# Fitting a minibinder to Mini-ribonuclease 3

The site on Mini-ribonuclease 3 from Lachnospiraceae posed a problem of mixed chemistry. Leucines and tyrosines lay beside acidic side chains and exposed backbone, so a binder had to cover nonpolar surface while replacing the hydrogen bonds that polar groups would otherwise make with water.

Target sequence: MEKGLKDLNEKDLIKGSMLSQLHRIFGAREVDLRTYSPLTLAYIGDAVFEMMIRTLIVEKGQRAANTLHRHTTKIVCAQTQAKLVDAVYESLTEDEQEIYRRGKNTKLHSTAKNASLSDYRKATGFEALCGYLFLMDNMERVMQIVRQALEAAQVEL

Starting binder, 63 residues: MTEEERKTLERVRALLIKLPDGQETGAQMMMSMQMASEAINADDLEDIDFNAESLVKVIDKYL

This is the structural model for those sequences.
Amino acid sequence: MEKGLKDLNEKDLIKGSMLSQLHRIFGAREVDLRTYSPLTLAYIGDAVFEMMIRTLIVEKGQRAANTLHRHTTKIVCAQTQAKLVDAVYESLTEDEQEIYRRGKNTKLHSTAKNASLSDYRKATGFEALCGYLFLMDNMERVMQIVRQALEAAQVEL
Amino acid sequence: MTEEERKTLERVRALLIKLPDGQETGAQMMMSMQMASEAINADDLEDIDFNAESLVKVIDKYL
């Protein structure tokens, strides 16, 4: 792949989305997203959401490394994500709600029952939605949902 | 337990001890639970608190 990279000028670089550039540079083939499990989508969405939150936190000001870690962890944890998705659920499209529900309803081998499991299920659904939208090359929609959720849930960065 | 199961539990344990207990993400906990359930008796996973520390304690019974 390294030898197959073309020289890019500034105009070409400005137009590429992260996902489109990833596919072009690494030569990755598109995959039918319907074949991905909800946990696979959440695996991607976990990173997508955290990258966004880390960037926003860093840009708000200089902070010590330990403070950056603690603040990020508090925003990206399952409890906070459950609040975020609850705050915006009614504004999601029908297709987005379905992806969220598939992630939330992921089956476990255990029958553990407690309140914290509910938060982890909702967070997994939210992450599955973020992962799905990113893989559809629609990072703008992810950002719109997250901004709306942070405002509606009154979560400060 | 098989050698593959032991290695899976060791890997899951290593991931879990790095997590901020009680502040895990959905993907972190759900995937760790799925991986652990491949090697852990279902009875040992019933009624645990759903967090990284509790899962590590169960895994340690096997390692």
């Amino acid at each position: 792949m390294e030898k197959g990279l073309k020289d890019l000028n500034e105009k070409d670089l400005i137009k590429g989305s992260m996902l489109s550039q990833l596919h072009r540079i690494f030569g990755a083939r598109e995959v039918d997203l319907r074949t991905y499990s909800p946990l696979t989508l959440a695996y991607i969405g976990d990173a997508v959401f955290e990258m966004m939150i880390r960037t926003l936190i860093v840009e708000k000001g200089q902070r010590a490394a330990n403070t950056l870690h603690r603040h990020t962890t508090k925003i990206v944890c399952a409890q906070t994500q459950a609040k975020l998705v609850d705050a915006v659920y009614e504004s999601l499209t029908e297709d987005e709600q379905e992806i969220y529900r598939r992630g939330k309803n992921t089956k476990l081998h255990s029958t553990a029952k407690n309140a914290s499991l509910s938060d982890y299920r909702k967070a997994t659904g939210f992450e599955a939605l973020c992962g799905y939208l990113f893989l559809m090359d629609n990072m703008e929609r992810v950002m719109q949902i997250v901004r709306q959720a942070l405002e509606a849930a009154q979560v400060e960065l | 337990m098989t050698e593959e199961e032991r290695k899976t539990l060791e890997r899951v344990r290593a991931l879990l001890i790095k997590l901020p207990d009680g502040q895990e993400t959905g993907a972190q906990m759900m995937m760790s639970m799925q991986m652990a359930s491949e090697a852990i008796n279902a009875d040992d996973l019933e009624d645990i608190d759903f967090n990284a520390e509790s899962l590590v304690k169960v895994i340690d019974k096997y390692l």

The binder's second helix lay across target Tyr43, Asp46, Leu108 and Tyr120. The preceding loop met target Thr73 and Ala78, and a later loop reached target Asn114 and Leu117.

All structures and outcomes here were computed, with no experiment behind them. A script chose the edits to the binder, and each mutant was compared with the best design so far, called the reference.

## 1. A27N + M31N + L45H

With A27N + M31N + L45H, predicted binding moved sharply downward. Binder Ala27 had rested against target Ala42 and Asp46, and Met31 against target Tyr43, while Leu45 was peripheral. The mutant could not be placed reliably. Polar amides may have suited those packing sites poorly, but no edit could be blamed individually.

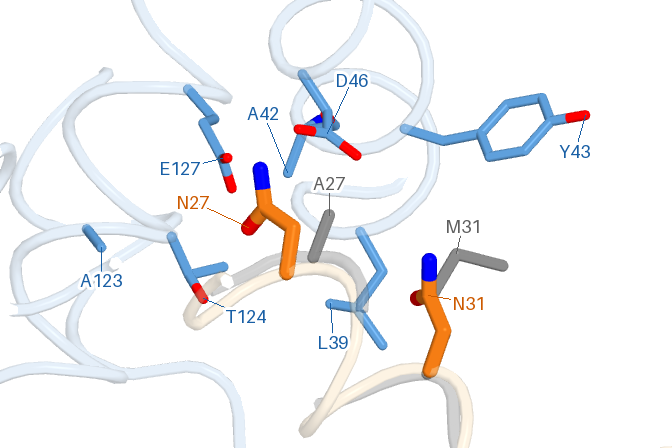
A27N and M31N overlaid on the reference pose near target Ala42, Tyr43 and Asp46, with old side chains gray, new ones orange and target residues blue. Each close-up shows one of several predicted models, with close polar atoms joined by dashes; the text goes by what most predictions agree on, which may be fewer bonds.

## 2. Q23K + F50V

Q23K + F50V seemed to help modelled binding greatly. Binder Lys23 kept the glutamine's contact with target Thr73 and also reached Cys77. Binder Phe50 had lain against target Leu108, Leu117 and Tyr120; valine kept the Leu117 contact while its backbone hydrogen-bonded to target Ser116 and Tyr120.

Binder Met30 also gained target Tyr120 and Arg121, and Met33 gained target Leu117. Removing the bulky ring may have let the binder settle closer, although the edits were not separated. This mutant became the reference.

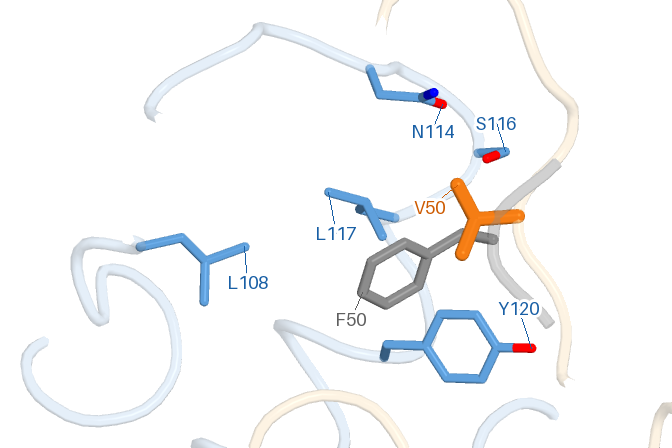
F50V beside target Leu108, Ser116, Leu117 and Tyr120.

## 3. T25M + M33E + L45N

Once T25M + M33E + L45N was introduced, the predicted interaction weakened severely, leaving no dependable pose. Binder Thr25 had hydrogen-bonded to target Asp46, Met33 had covered target Leu108 and Leu117, and the Leu45 backbone had bonded to target Asn114. Losing a hydroxyl beside an acid and placing a charge between leucines were both plausible costs.

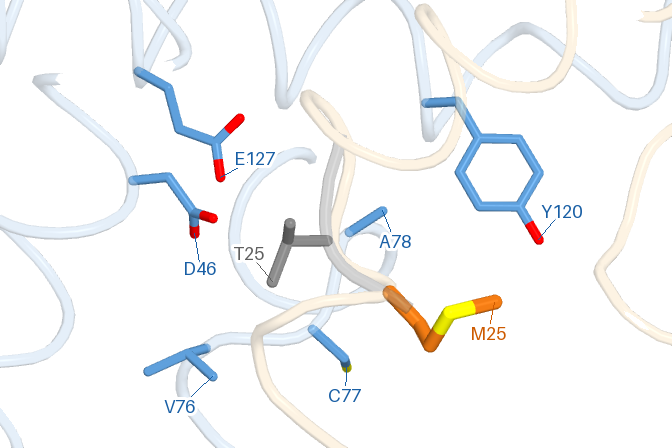
T25M overlaid on the reference pose near target Asp46 and Val76.

## 4. A27N + S37Q

Computed affinity following A27N + S37Q fell far below that of the reference. In the binder's second helix, Asn27 kept alanine's contacts and added target Tyr43. Gln37 retained target His109, bonded to its backbone and reached target Leu108. These additions did not explain the loss; crowding or the cost of dehydrating amides may have outweighed them.

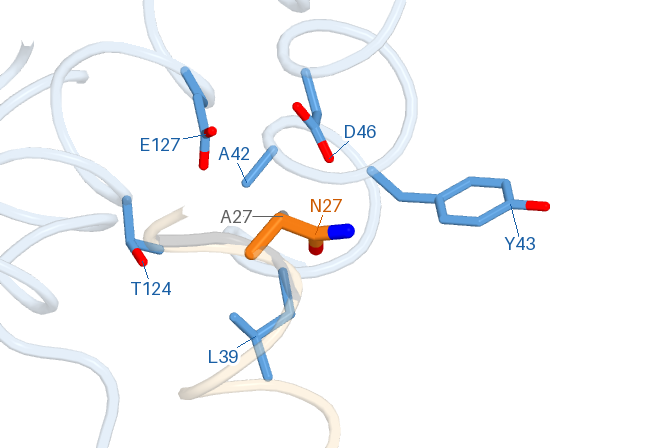
A27N beside target Ala42, Tyr43, Asp46 and Glu127.

## 5. M33L

For M33L, the direction of predicted binding was upward. This position in the binder's second helix met target Leu108 and Leu117 both before and after, so new partners did not account for the gain. Leucine has fewer rotatable bonds than methionine and may have filled the nonpolar patch at a lower cost in flexibility. The edit entered the reference.

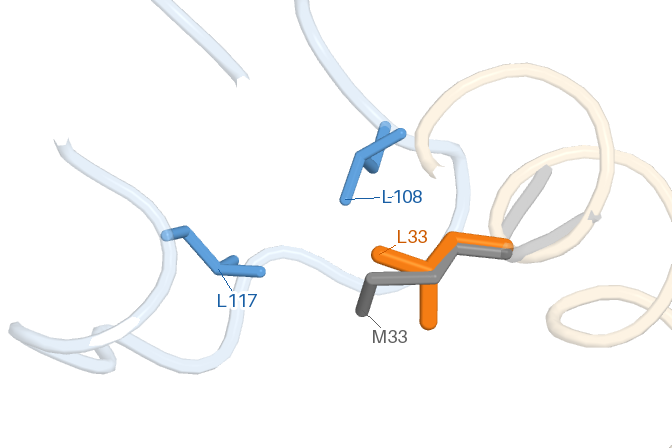
M33L beside target Leu108 and Leu117.

## 6. E5Q

E5Q appeared neutral for modelled binding. Neither glutamate nor glutamine at this position in the binder's first helix made lasting contact with the target, which probably explained why removing the charge mattered little. The edit was not kept.

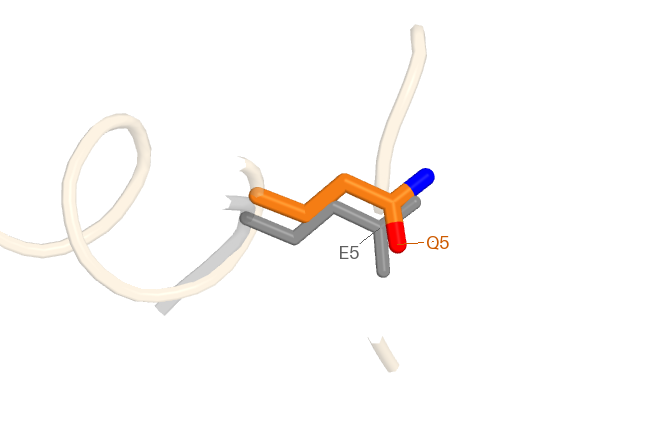
E5Q, with no target residue close enough to draw.

## 7. E5Q + I17V + D49E

With E5Q + I17V + D49E in place, the computed interaction weakened greatly, and the binder's placement became uncertain. Binder Glu5 and Ile17 had lacked steady target contacts, and Asp49 had only grazed target Ser116. Since E5Q alone was neutral, suspicion fell on the other edits, perhaps through the binder's own packing or loop shape.

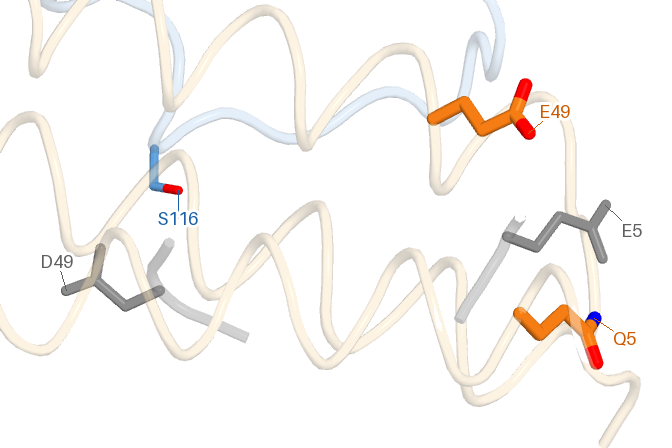
D49E and E5Q overlaid on the reference pose, with target Ser116.

## 8. S54G

Predicted affinity decreased following S54G. Neither residue, in the binder's fourth helix, held contact with the target, yet the interface shifted. Binder Leu33 lost target Leu117, binder Ala42 lost target Ser110, and target His109 exchanged binder Ser37 for Gln34 and Glu38. Glycine tends to destabilize helices and may have loosened the structure supporting the binding face.

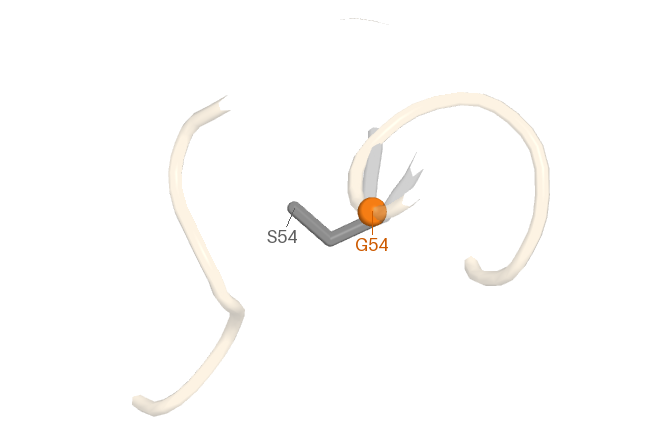
S54G, with no target residue near enough to show.

## 9. A42P + D47K

A42P + D47K moved predicted binding in neither direction. Proline in the binder's third helix touched target Ser110 as alanine had, and loop position 47 had no steady partner with either charge. The reference was retained.

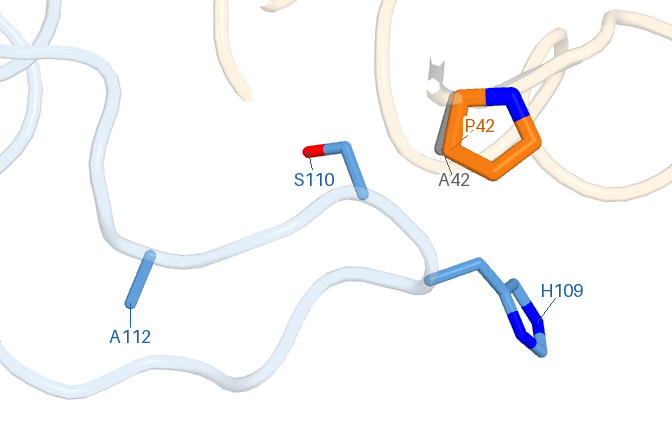
A42P beside target His109, Ser110 and Ala112.

## 10. D21N + D49E + V58L

D21N + D49E + V58L seemed to hurt modelled binding badly, and no trustworthy pose emerged. Binder Asp21 and Val58 had made no steady target contact and Asp49 had merely brushed target Ser116, so contacts offered little explanation. The recurrence of D49E from mutant 7 suggested, without proving, that the loop needed the shorter aspartate.

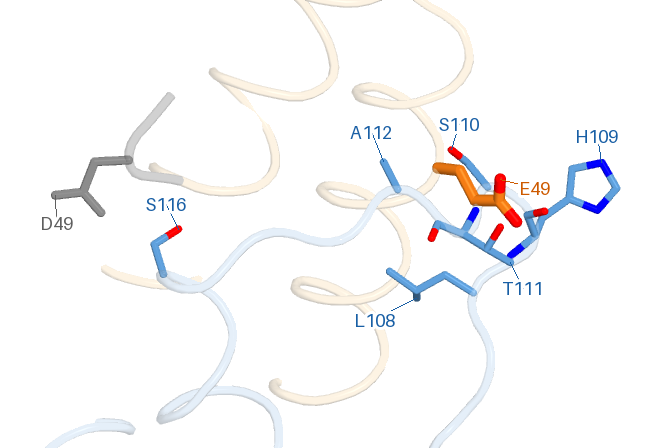
D49E overlaid on the reference pose, with target Ala112 and Ser116 among the residues drawn.

## 11. P20A + S37D + I48S

Once P20A + S37D + I48S was introduced, the predicted interaction weakened markedly. Binder Asp37 formed hydrogen bonds with target His109 and Ser110, where serine had simply packed. However, Ala20 scarcely reached target Thr73, the proline's partner, and Ser48 lost the backbone bond to target Asn114. The new polar contacts perhaps failed to compensate for looser loops.

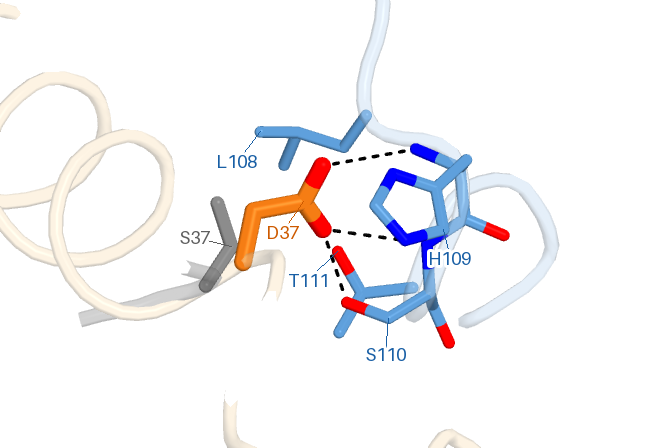
S37D beside target Leu108, His109 and Ser110.

## 12. D21N + A42P + D47K

Computed affinity increased following D21N + A42P + D47K. Binder Pro42 preserved the contact with target Ser110, while loop positions 21 and 47 remained without steady partners. Because A42P + D47K had been neutral against the same reference, D21N appeared to make the difference, at least in their company. The contacts did not show why, though removing a negative charge might have improved longer-range electrostatics. All three edits joined the reference.

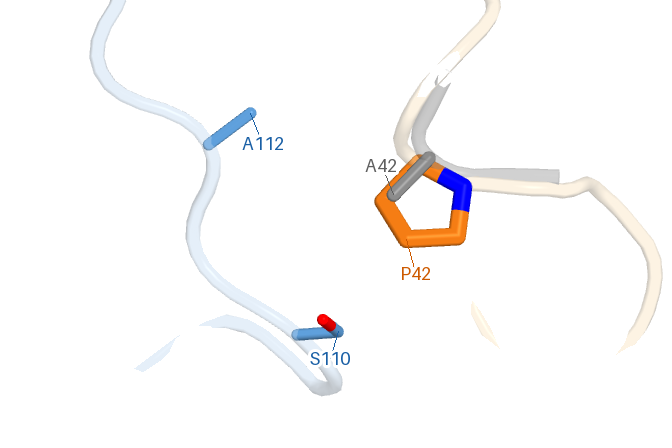
A42P beside target Ser110 and Ala112.

## 13. K23R + E24L + M31F

With K23R + E24L + M31F, predicted binding went steeply downward. Binder Arg23 kept lysine's partners, and Phe31 added target Leu39 to Tyr43. Leu24 preserved the backbone bond to target Ala78 but lost glutamate's hydrogen bond and packing with target Tyr120. That tyrosine also lost binder Met30 and Val50, making disruption around it a likely, though unisolated, cause.

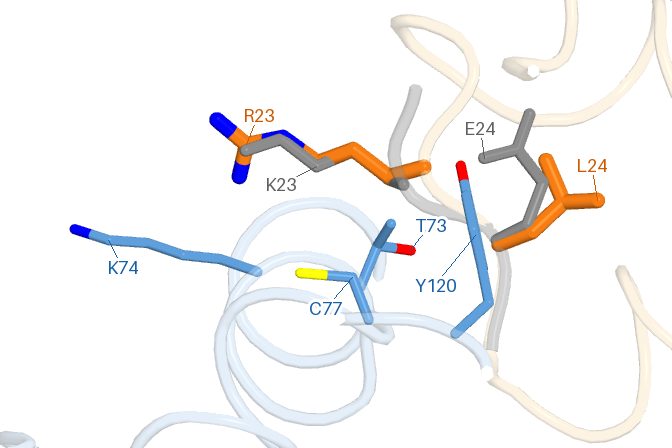
K23R and E24L with target Thr73, Cys77 and Tyr120.

## 14. M31R + L33I

M31R + L33I appeared to hurt computed binding. Binder Arg31 hardly met target Tyr43, against which methionine had packed, whereas Ile33 still touched target Leu108. Trading nonpolar contact for a charged side chain offered the simplest explanation, although isoleucine also favors helices less than leucine does.

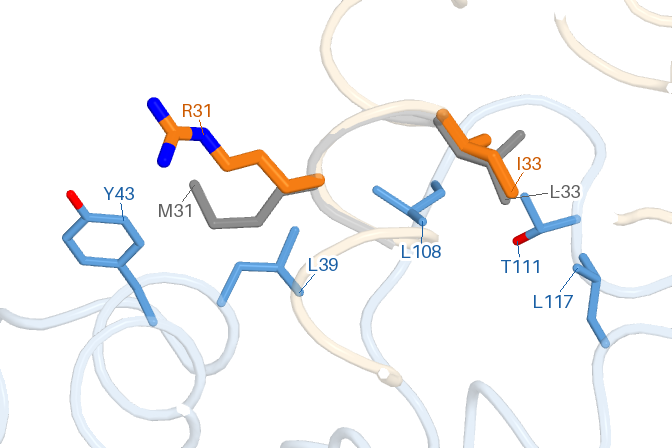
L33I and M31R with target Tyr43, Leu108 and Leu117.

## 15. K23N + T25S + V50T

After K23N + T25S + V50T was introduced, the modelled interaction weakened greatly. Binder Asn23 retained target Thr73 and Cys77. Ser25 still bonded to target Asp46 but, lacking threonine's methyl group, lost target Val76. Thr50 bonded to target Ser116 through its side chain, replacing valine's backbone bond. Lost packing or added polarity could have been responsible.

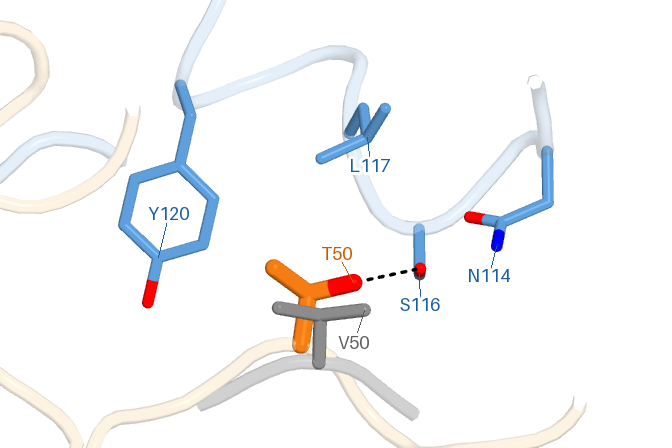
V50T beside target Ser116, Leu117 and Tyr120.

## 16. A27T

Predicted affinity was maintained following A27T. Binder Thr27 kept alanine's contacts and added hydrogen bonds to target Glu127 and the backbone of target Ala42. These may only have repaid the cost of taking a hydroxyl out of water. The edit was not carried forward.

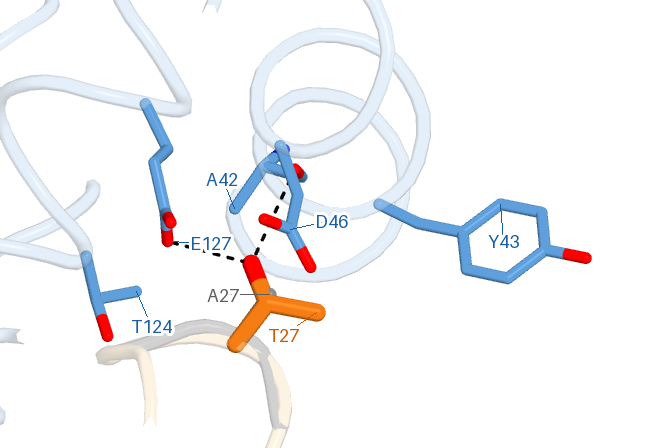
A27T beside target Ala42, Asp46 and Glu127.

## 17. K23Q + E24P

For K23Q + E24P, the direction of computed binding was strongly downward. Binder Gln23 lost target Cys77. Pro24 still touched target Tyr120, but with neither a backbone NH nor a carboxylate it lost the hydrogen bonds to target Ala78 and Tyr120. Binder Pro20 and Thr25 also lost packing, suggesting a disturbance along the loop.

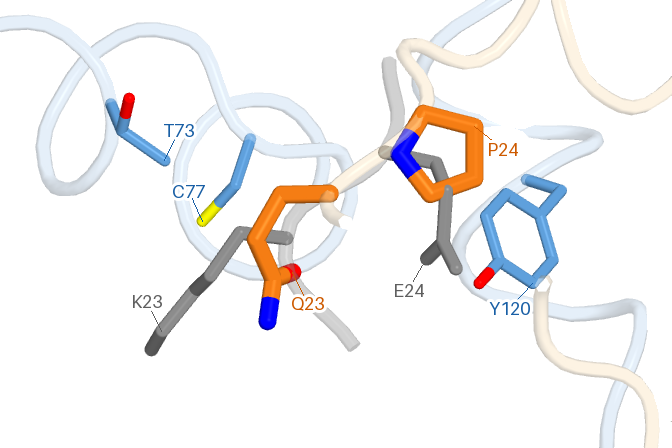
E24P and K23Q with target Thr73, Cys77 and Tyr120.

## 18. P20H + M29V + D49N

P20H + M29V + D49N seemed very harmful to predicted binding and gave no reliable complex. Binder Pro20 had rested on target Thr73 and Met29 on target Tyr120, with Asp49 at the margin. Valine may have been too short to reach the tyrosine, but either loop edit could also have contributed.

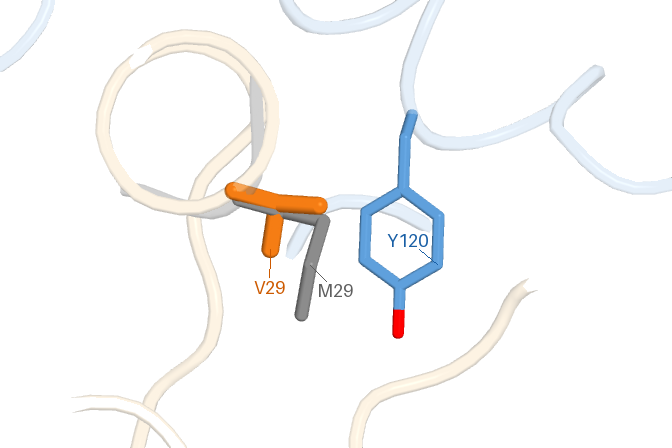
M29V overlaid on the reference pose beside target Tyr120.

## 19. L33I + V50N

Once L33I + V50N was introduced, the modelled interaction weakened sharply. Binder Ile33 kept target Leu108 and added Leu117. Asn50 bonded to target Asp119 but gave up valine's packing against target Leu117 and its backbone bonds to Ser116 and Tyr120. Those bonds passed to binder Ile48 and Asn51, suggesting that the loop had shifted unfavorably, although L33I could not be excluded as a cause.

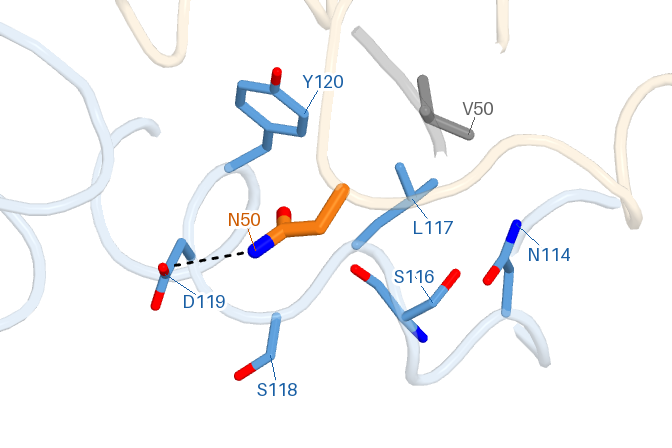
V50N beside target Ser116, Leu117, Asp119 and Tyr120.

## What the predictions favored

The best design was mutant 12, which carried D21N + Q23K + M33L + A42P + D47K + F50V and was predicted to bind far better than the starting design.

Final sequence: MTEEERKTLERVRALLIKLPNGKETGAQMMMSLQMASEAINPDDLEKIDVNAESLVKVIDKYL

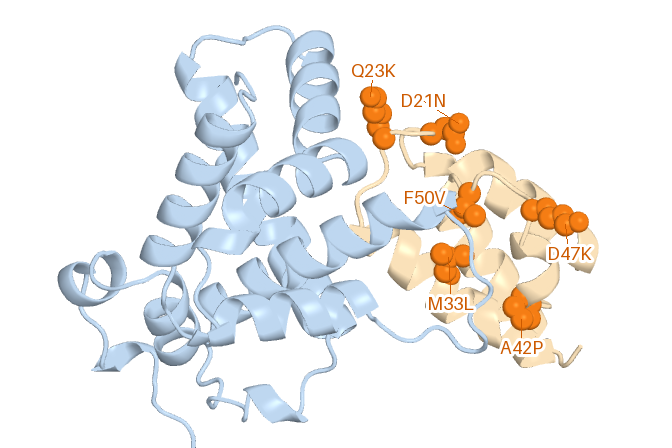
The final complex, with the target pale blue, the binder pale orange and side chains that differ from the start as orange spheres.

In the binder loop before the second helix, the predictions favored a long Lys23 against target Thr73 and Cys77, and Glu24 bonding to target Ala78 through its backbone and Tyr120 through its side chain. Thr25 supplied both a hydroxyl for target Asp46 and a methyl for Val76.

Along the helix, they favored compact alanine or threonine at 27 and leucine at 33 against target Leu108, with nonpolar methionines retained at 29, 30 and 31 against the target's tyrosines. In the later loop, the best designs had a small nonpolar valine at 50, touching target Leu117 while its backbone bonded to Ser116 and Tyr120. Away from direct contact, neutral asparagine appeared preferable at binder position 21.

The predictions argued against glycine at binder position 54 and, less certainly because the edits came in combinations, against replacing Pro20, Glu24 or Asp49, putting asparagine at 27, or placing polar or charged side chains at 31, 33 or 50. They favored preserving nonpolar packing and the existing backbone bonds over adding side-chain hydrogen bonds.